Antibody Fv variants against a resolvase

Target, a resolvase from Gammaproteobacteria, whose residues carry no prefix: MLSAGLASARARGRNGGRPYKMTPVKLRLAMASMGQSETKVSTLCQELGITRQTLYRHISPVGQLRADGIKLLNRG

Starting Fv, numbered sequentially along its heavy (H:) and light (L:) chains: VH: QVQLVQSGAEVKKPGASVKVSCKASGYNIGDFFSHWVRQAPGQGLEWMGRIGHGKEKNKYAPRLQDRVTMTRDTSTSTVYMELSSLRSEDTAVYYCARYDNSPNAYWGQGTTVTVSS VL: DVVMTQSPLSLPVTLGQPASISCKSSQSLLYGDGYNYLNWFQQRPGQSPRRLIYEASNRSSGVPDRFSGSGSGTDFTLKISRVEAEDVGVYYCMQDLQYPLTFGQGTRLEIK

All structures and binding outcomes here come from computed models of the complex, not from measurement.

Candidate 1. The edit H:p.Ser102Phe replaces a CDR-H3 serine that rests against Ala67. Computed binding is about level with the start. The phenylalanine keeps Ala67 and reaches Ile70, but H:Phe32 loses Leu65 and H:Phe33 loses Val62, which may cancel the added packing. The edit is not kept.

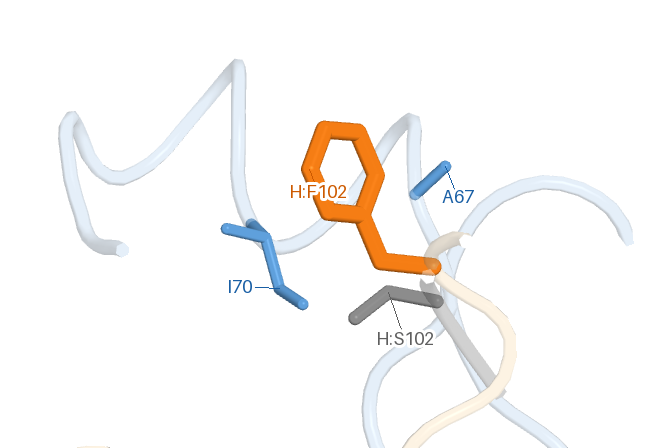
H:p.Ser102Phe, with the old side chain in gray, the new one in orange, and target residues Ala67 and Ile70 in blue. Throughout, dashed lines are the polar contacts of just the one model drawn; the text counts only contacts that most of the models share.

Candidate 2. L:p.Tyr37His in CDR-L1 comes with L:p.Asp96Arg and L:p.Tyr99Asp in CDR-L3. L:Tyr37 lies against Ser60 and Pro61, L:Asp96 hydrogen-bonds to Gln64, and L:Tyr99 contacts Val62 and bonds to its backbone. The predicted effect is strongly negative, and the set is dropped. The binder cannot be placed reliably, so its new contacts are unknown. Disturbing these neighboring grips on one target loop together is a plausible cause.

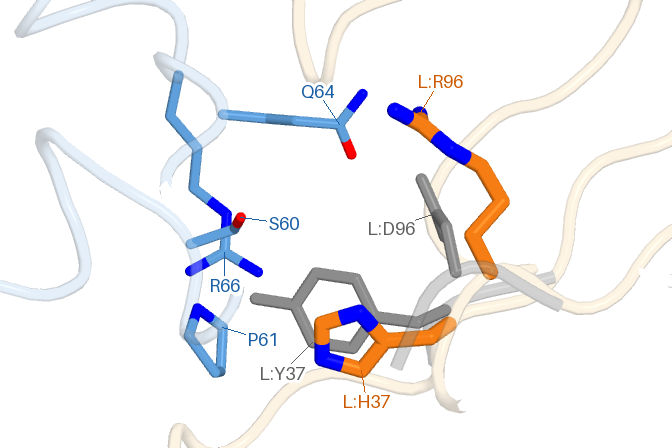
L:p.Tyr37His and L:p.Asp96Arg, with target residues Ser60, Pro61, Gln64 and Arg66.

Candidate 3. H:p.Asp31Trp replaces the CDR-H1 aspartate that forms a salt bridge with Arg28, and L:p.Asp96Tyr replaces a hydrogen-bond partner of Gln64. The pair is predicted to weaken binding. The tryptophan settles on Leu73, the tyrosine only grazes Val62 and Gln64, and H:Asn101 also loses its bond to Gln64. Aromatic bulk seems a poor exchange for these polar contacts, and the start stands.

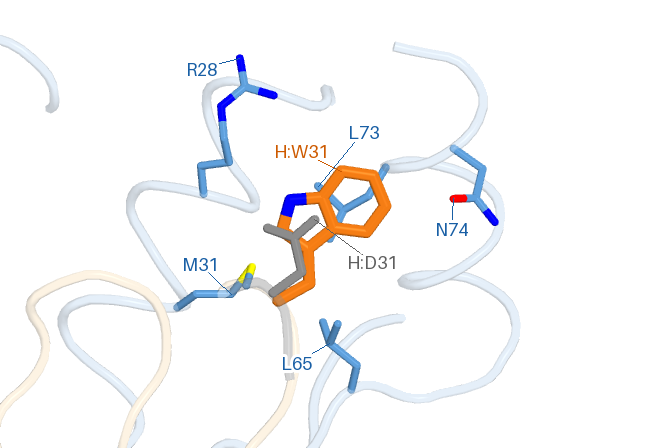
H:p.Asp31Trp, with target residues Arg28, Met31, Leu65, Leu73 and Asn74.

Candidate 4. This combines H:p.Ser34Ile, H:p.Glu56Leu and H:p.Ser102Pro. H:Ser34 has no lasting target contact, H:Glu56 in CDR-H2 brushes Met31, Met34 and Gln36, and H:Ser102 sits on Ala67. Computed binding goes down, and none is kept. The new residues touch the target lightly at most, while H:Asn101 loses Gln64, Leu65 and Arg66. Proline may distort the adjacent backbone, though its effect is not isolated.

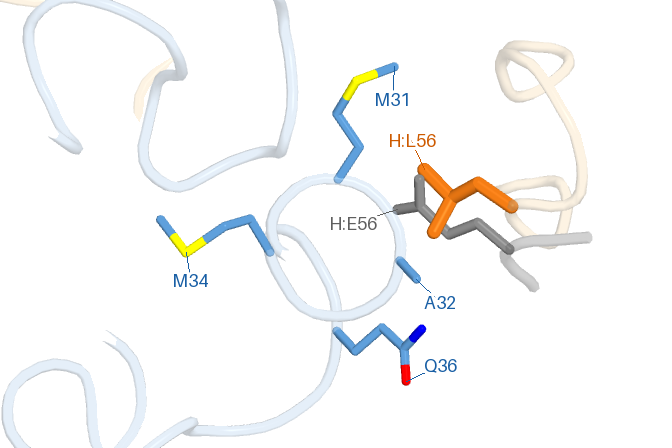
H:p.Glu56Leu, with target residues Met31, Ala32, Met34 and Gln36.

Candidate 5. H:p.His53Lys changes a CDR-H2 histidine that leans on Met31 and hydrogen-bonds to the Gly63 backbone. The edit is predicted to destabilize the complex and is discarded. Lysine makes both of the same contacts, so the local interactions do not explain the decline.

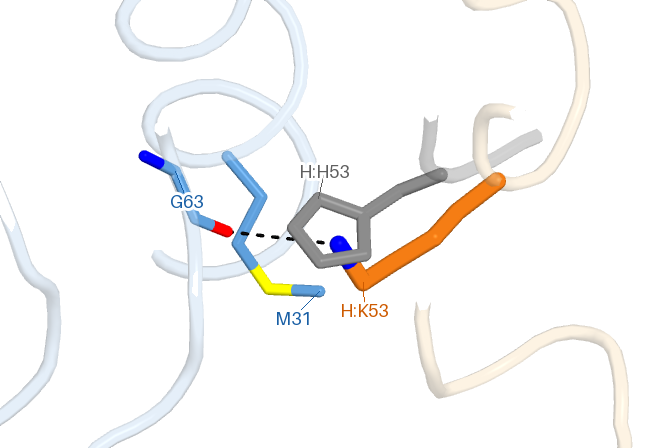
H:p.His53Lys, with target residues Met31 and Gly63.

Candidate 6. The edits are H:p.His53Ile, H:p.Ser102Leu and L:p.Glu55Trp. The histidine contacts Met31 and Gly63, the serine meets Ala67, and the CDR-L2 glutamate forms a salt bridge with Arg66. The predicted effect is neutral, so the start remains the best design so far. The binder shifts, with the isoleucine on Met31 and neither other new residue steadily engaged. L:Asp33 now pairs with Arg66, perhaps making up for the lost glutamate.

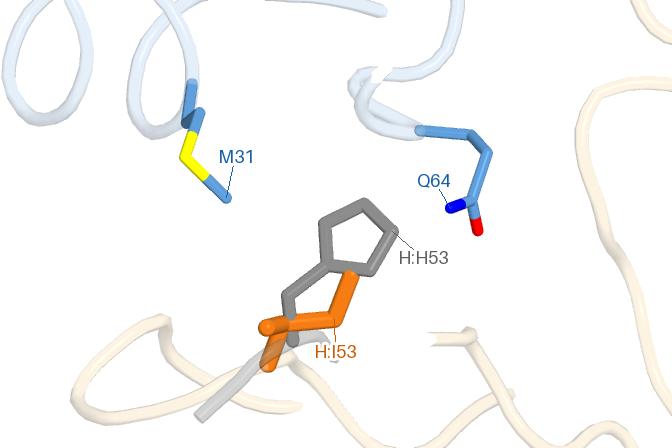
H:p.His53Ile, with target residues Met31 and Gln64 and the old binder overlaid on the new pose.

Candidate 7. H:p.Asp31Glu, H:p.Phe33Tyr and H:p.Asn101Tyr are applied together. H:Asp31 pairs with Arg28, H:Phe33 covers Val62, Gly63 and Gln64, and H:Asn101 bonds to Gln64 and Leu65 while touching Arg66. Computed binding hardly moves, and the set is left behind. H:Glu31 turns to Arg75, H:Tyr33 loses Val62, and H:Tyr101 trades the Gln64 bond for packing while retaining the backbone bond to Leu65. Gains and losses appear to balance.

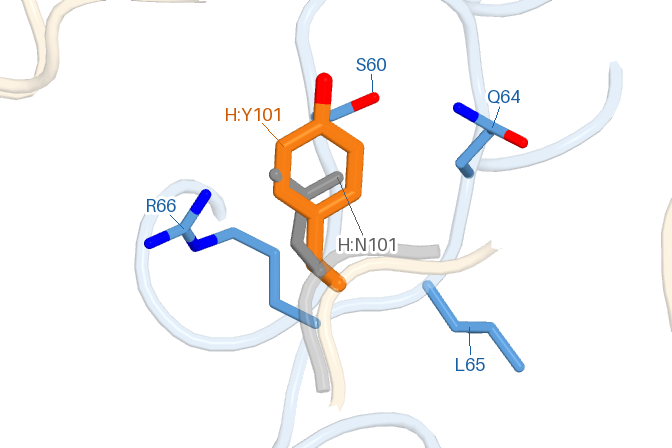
H:p.Asn101Tyr, with target residues Ser60, Gln64, Leu65 and Arg66.

Candidate 8. H:p.His53Ala removes the ring that contacts Met31 and the Gly63 backbone. The candidate is predicted to bind about as well as the start and is not adopted. Alanine only skims Met31 and makes no bond to Gly63, suggesting that this bond contributes little.

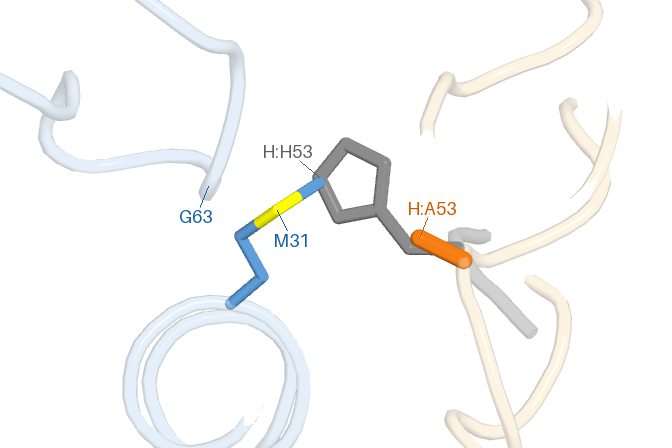
H:p.His53Ala, with target residues Met31 and Gly63.

Candidate 9. H:p.Pro103Val alters a CDR-H3 proline in faint contact with Ala67. Predicted binding is essentially unchanged, and the proline stays. Valine touches Ala67 just as lightly, so the position is probably peripheral.

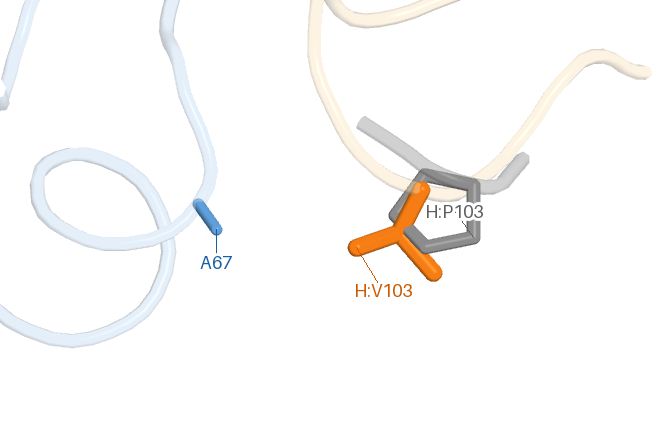
H:p.Pro103Val, with target residue Ala67.

Candidate 10. H:p.Tyr99Leu replaces a CDR-H3 tyrosine that only grazes Gln64. Computed binding goes up, making this the best design so far. H:Leu99 forms a backbone hydrogen bond to Gln64, H:Asp100 gains contact with Ile70, and H:Glu56 bonds to Gln36. Since the new Gln64 bond uses the main chain, the smaller side chain probably helps by letting the loop seat more closely.

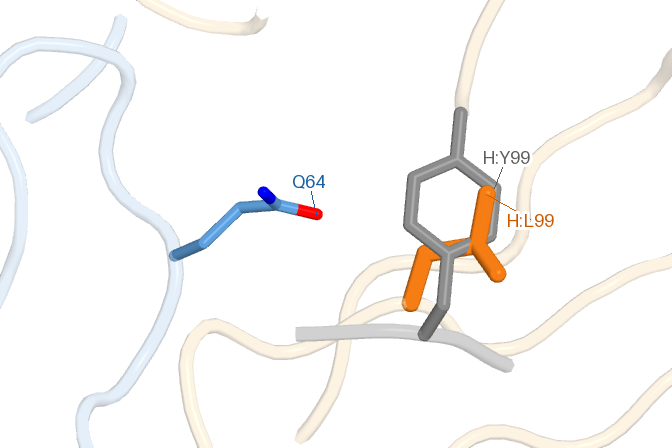
H:p.Tyr99Leu, with target residue Gln64.

Candidate 11. H:p.Phe33Leu is paired with H:p.Glu56Gly. The CDR-H1 phenylalanine spans Val62 to Gln64, and the glutamate now lies against Gln36 and bonds to it. The pair is predicted to strengthen binding over candidate 10, and both are carried forward. Leucine retains Gly63 and Gln64, while glycine brushes Ala32 and Gln36. Neighboring H:Lys57 gains contact with Gln36 and a salt bridge to Glu38, and L:Tyr37 replaces L:Tyr35 in bonding to Arg66. Removing an adjacent acid may free the lysine, although neither edit is tested alone.

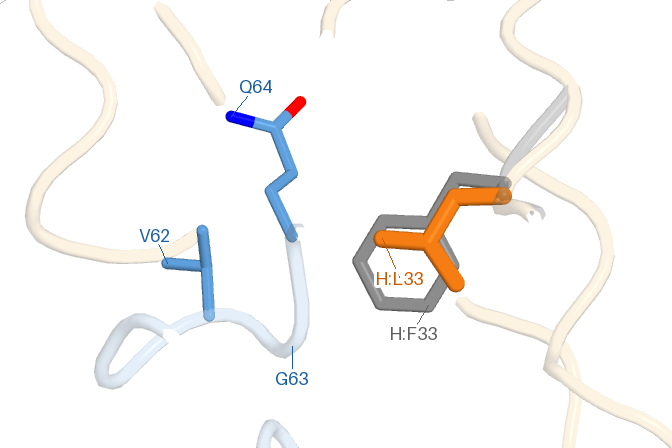
H:p.Phe33Leu, with target residues Val62, Gly63 and Gln64.

Candidate 12. Here the edits are H:p.Leu99Tyr, H:p.Asn101Leu and L:p.Leu97Tyr. H:Leu99 bonds to Gln64, H:Asn101 holds Leu65 and Arg66, and L:Leu97 skims Pro61 and Val62. This design is predicted to bind worse than candidate 11 and is dropped. H:Tyr99 contacts Gln64 without the backbone bond, H:Leu101 keeps Leu65 and Arg66 and touches Gln64, and L:Tyr97 grazes Val62. The lost bond is a likely contributor, in line with candidate 10.

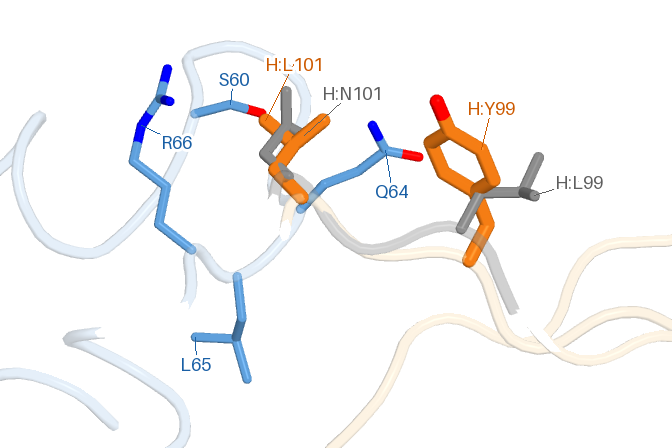
H:p.Asn101Leu and H:p.Leu99Tyr, with target residues Ser60, Gln64, Leu65 and Arg66.

Candidate 13. H:p.Gly30Glu adds an acid at a CDR-H1 position with no consistent target contact. Computed binding stays level, and candidate 11 stands. The glutamate finds no partner either, which probably explains the indifference.

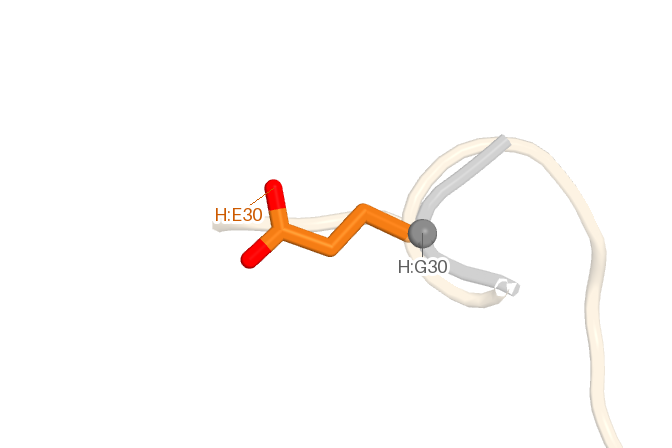
H:p.Gly30Glu, with no target residue near enough to draw.

Candidate 14. H:p.Arg50Leu accompanies H:p.Ser102Asn. The CDR-H2 arginine lightly touches Met34, Gly35, Gln36 and Val62, and the serine rests on Ala67. The predicted effect is negative, so neither is kept. Leucine has no steady hold on the target, while asparagine adds Ile70. Because H:Ser102 tolerates a larger replacement in candidate 1, losing the arginine's reach is the likelier, though unproven, cause.

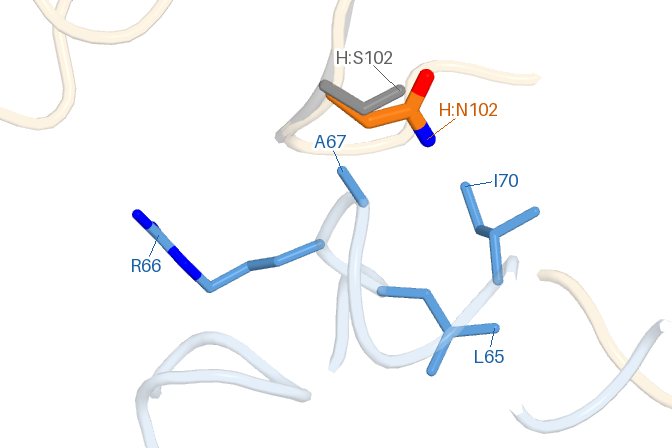
H:p.Ser102Asn, with target residues Leu65, Arg66, Ala67 and Ile70.

Candidate 15. L:p.Tyr35Arg replaces a CDR-L1 tyrosine lying against Arg66. The complex is predicted to be about as stable as before, and the tyrosine stays. The arginine bonds to the Tyr56 backbone but brings positive charge close to Arg66, which loses its bond to L:Tyr37. These effects may offset each other.

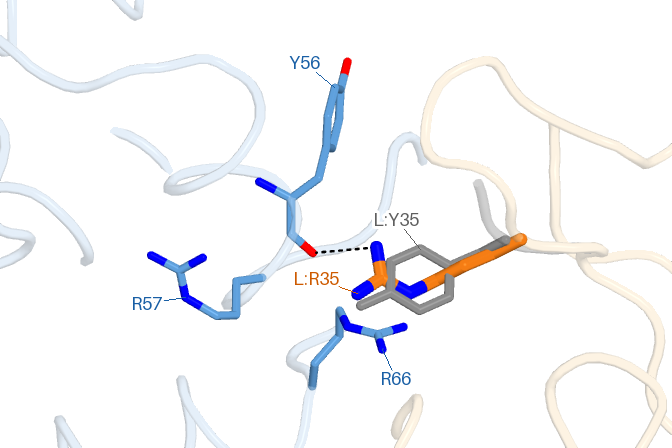
L:p.Tyr35Arg, with target residues Tyr56, Arg57 and Arg66.

Candidate 16. H:p.His53Ala is combined with L:p.Tyr31Pro and L:p.Gly32Glu in CDR-L1. The histidine contacts Met31 and Gly63, the tyrosine bonds to Tyr56 and rests on it and Pro61, and the glycine has no steady partner. The set is predicted to stabilize the complex relative to candidate 11 and is kept. Alanine sits on Met31, proline gives up the tyrosine's contacts, and L:Glu32 forms a salt bridge with Arg52. That charge pair is a plausible source of the gain, since the alanine alone is neutral in candidate 8, but the light-chain edits are not separated.

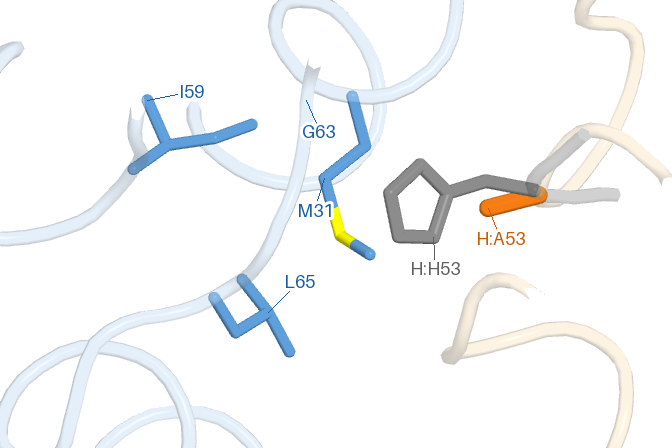
H:p.His53Ala, with target residues Met31, Ile59, Gly63 and Leu65.

Candidate 16 is the best overall and is predicted to bind far better than the start, with a confidently modelled interface. It carries H:p.Phe33Leu, H:p.His53Ala, H:p.Glu56Gly, H:p.Tyr99Leu, L:p.Tyr31Pro and L:p.Gly32Glu.

Final sequence: VH: QVQLVQSGAEVKKPGASVKVSCKASGYNIGDFLSHWVRQAPGQGLEWMGRIGAGKGKNKYAPRLQDRVTMTRDTSTSTVYMELSSLRSEDTAVYYCARLDNSPNAYWGQGTTVTVSS VL: DVVMTQSPLSLPVTLGQPASISCKSSQSLLPEDGYNYLNWFQQRPGQSPRRLIYEASNRSSGVPDRFSGSGSGTDFTLKISRVEAEDVGVYYCMQDLQYPLTFGQGTRLEIK

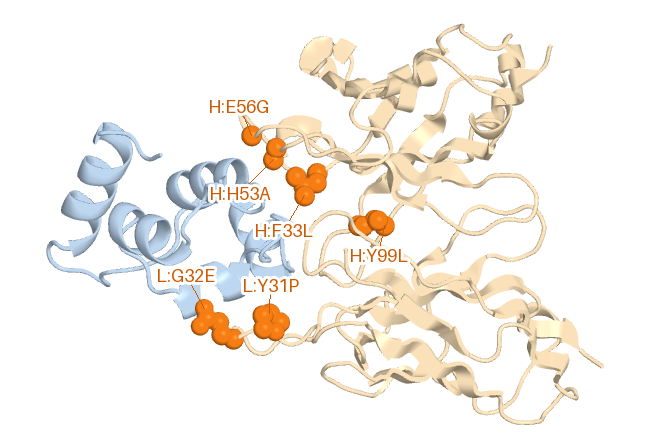
The whole final complex, with the target pale blue, the binder pale orange, and side chains that differ from the start as orange spheres.

The predictions favor a binder that surrounds the target loop from Ser60 to Arg66. Gln64 takes hydrogen bonds from polar side chains at H:His35, H:Asn101 and L:Asp96 and from the backbone of H:Leu99, where leucine is preferred to tyrosine. H:Asn101 also pairs backbone to backbone with Leu65. Aromatic and aliphatic residues supply the packing: L:Tyr37 and L:Leu97 on Pro61, L:Tyr99 on Val62, H:Leu33 on Gly63 and Gln64, and H:Phe32 on Leu65 and Ile70.

Around this core, the models favor complementary charges: H:Asp31 with Arg28, L:Glu32 with Arg52, L:Glu55 with Arg66, and H:Lys57 with Glu38. Small residues suffice at H:Ala53 and H:Gly56. The predictions argue against lysine in place of H:His53 and, on the evidence of combined edits only, against bulky replacements for L:Asp96 or H:Asp31, proline for H:Ser102, and leucine for H:Arg50. The largest predicted loss comes from replacing L:Tyr37, L:Asp96 and L:Tyr99 together.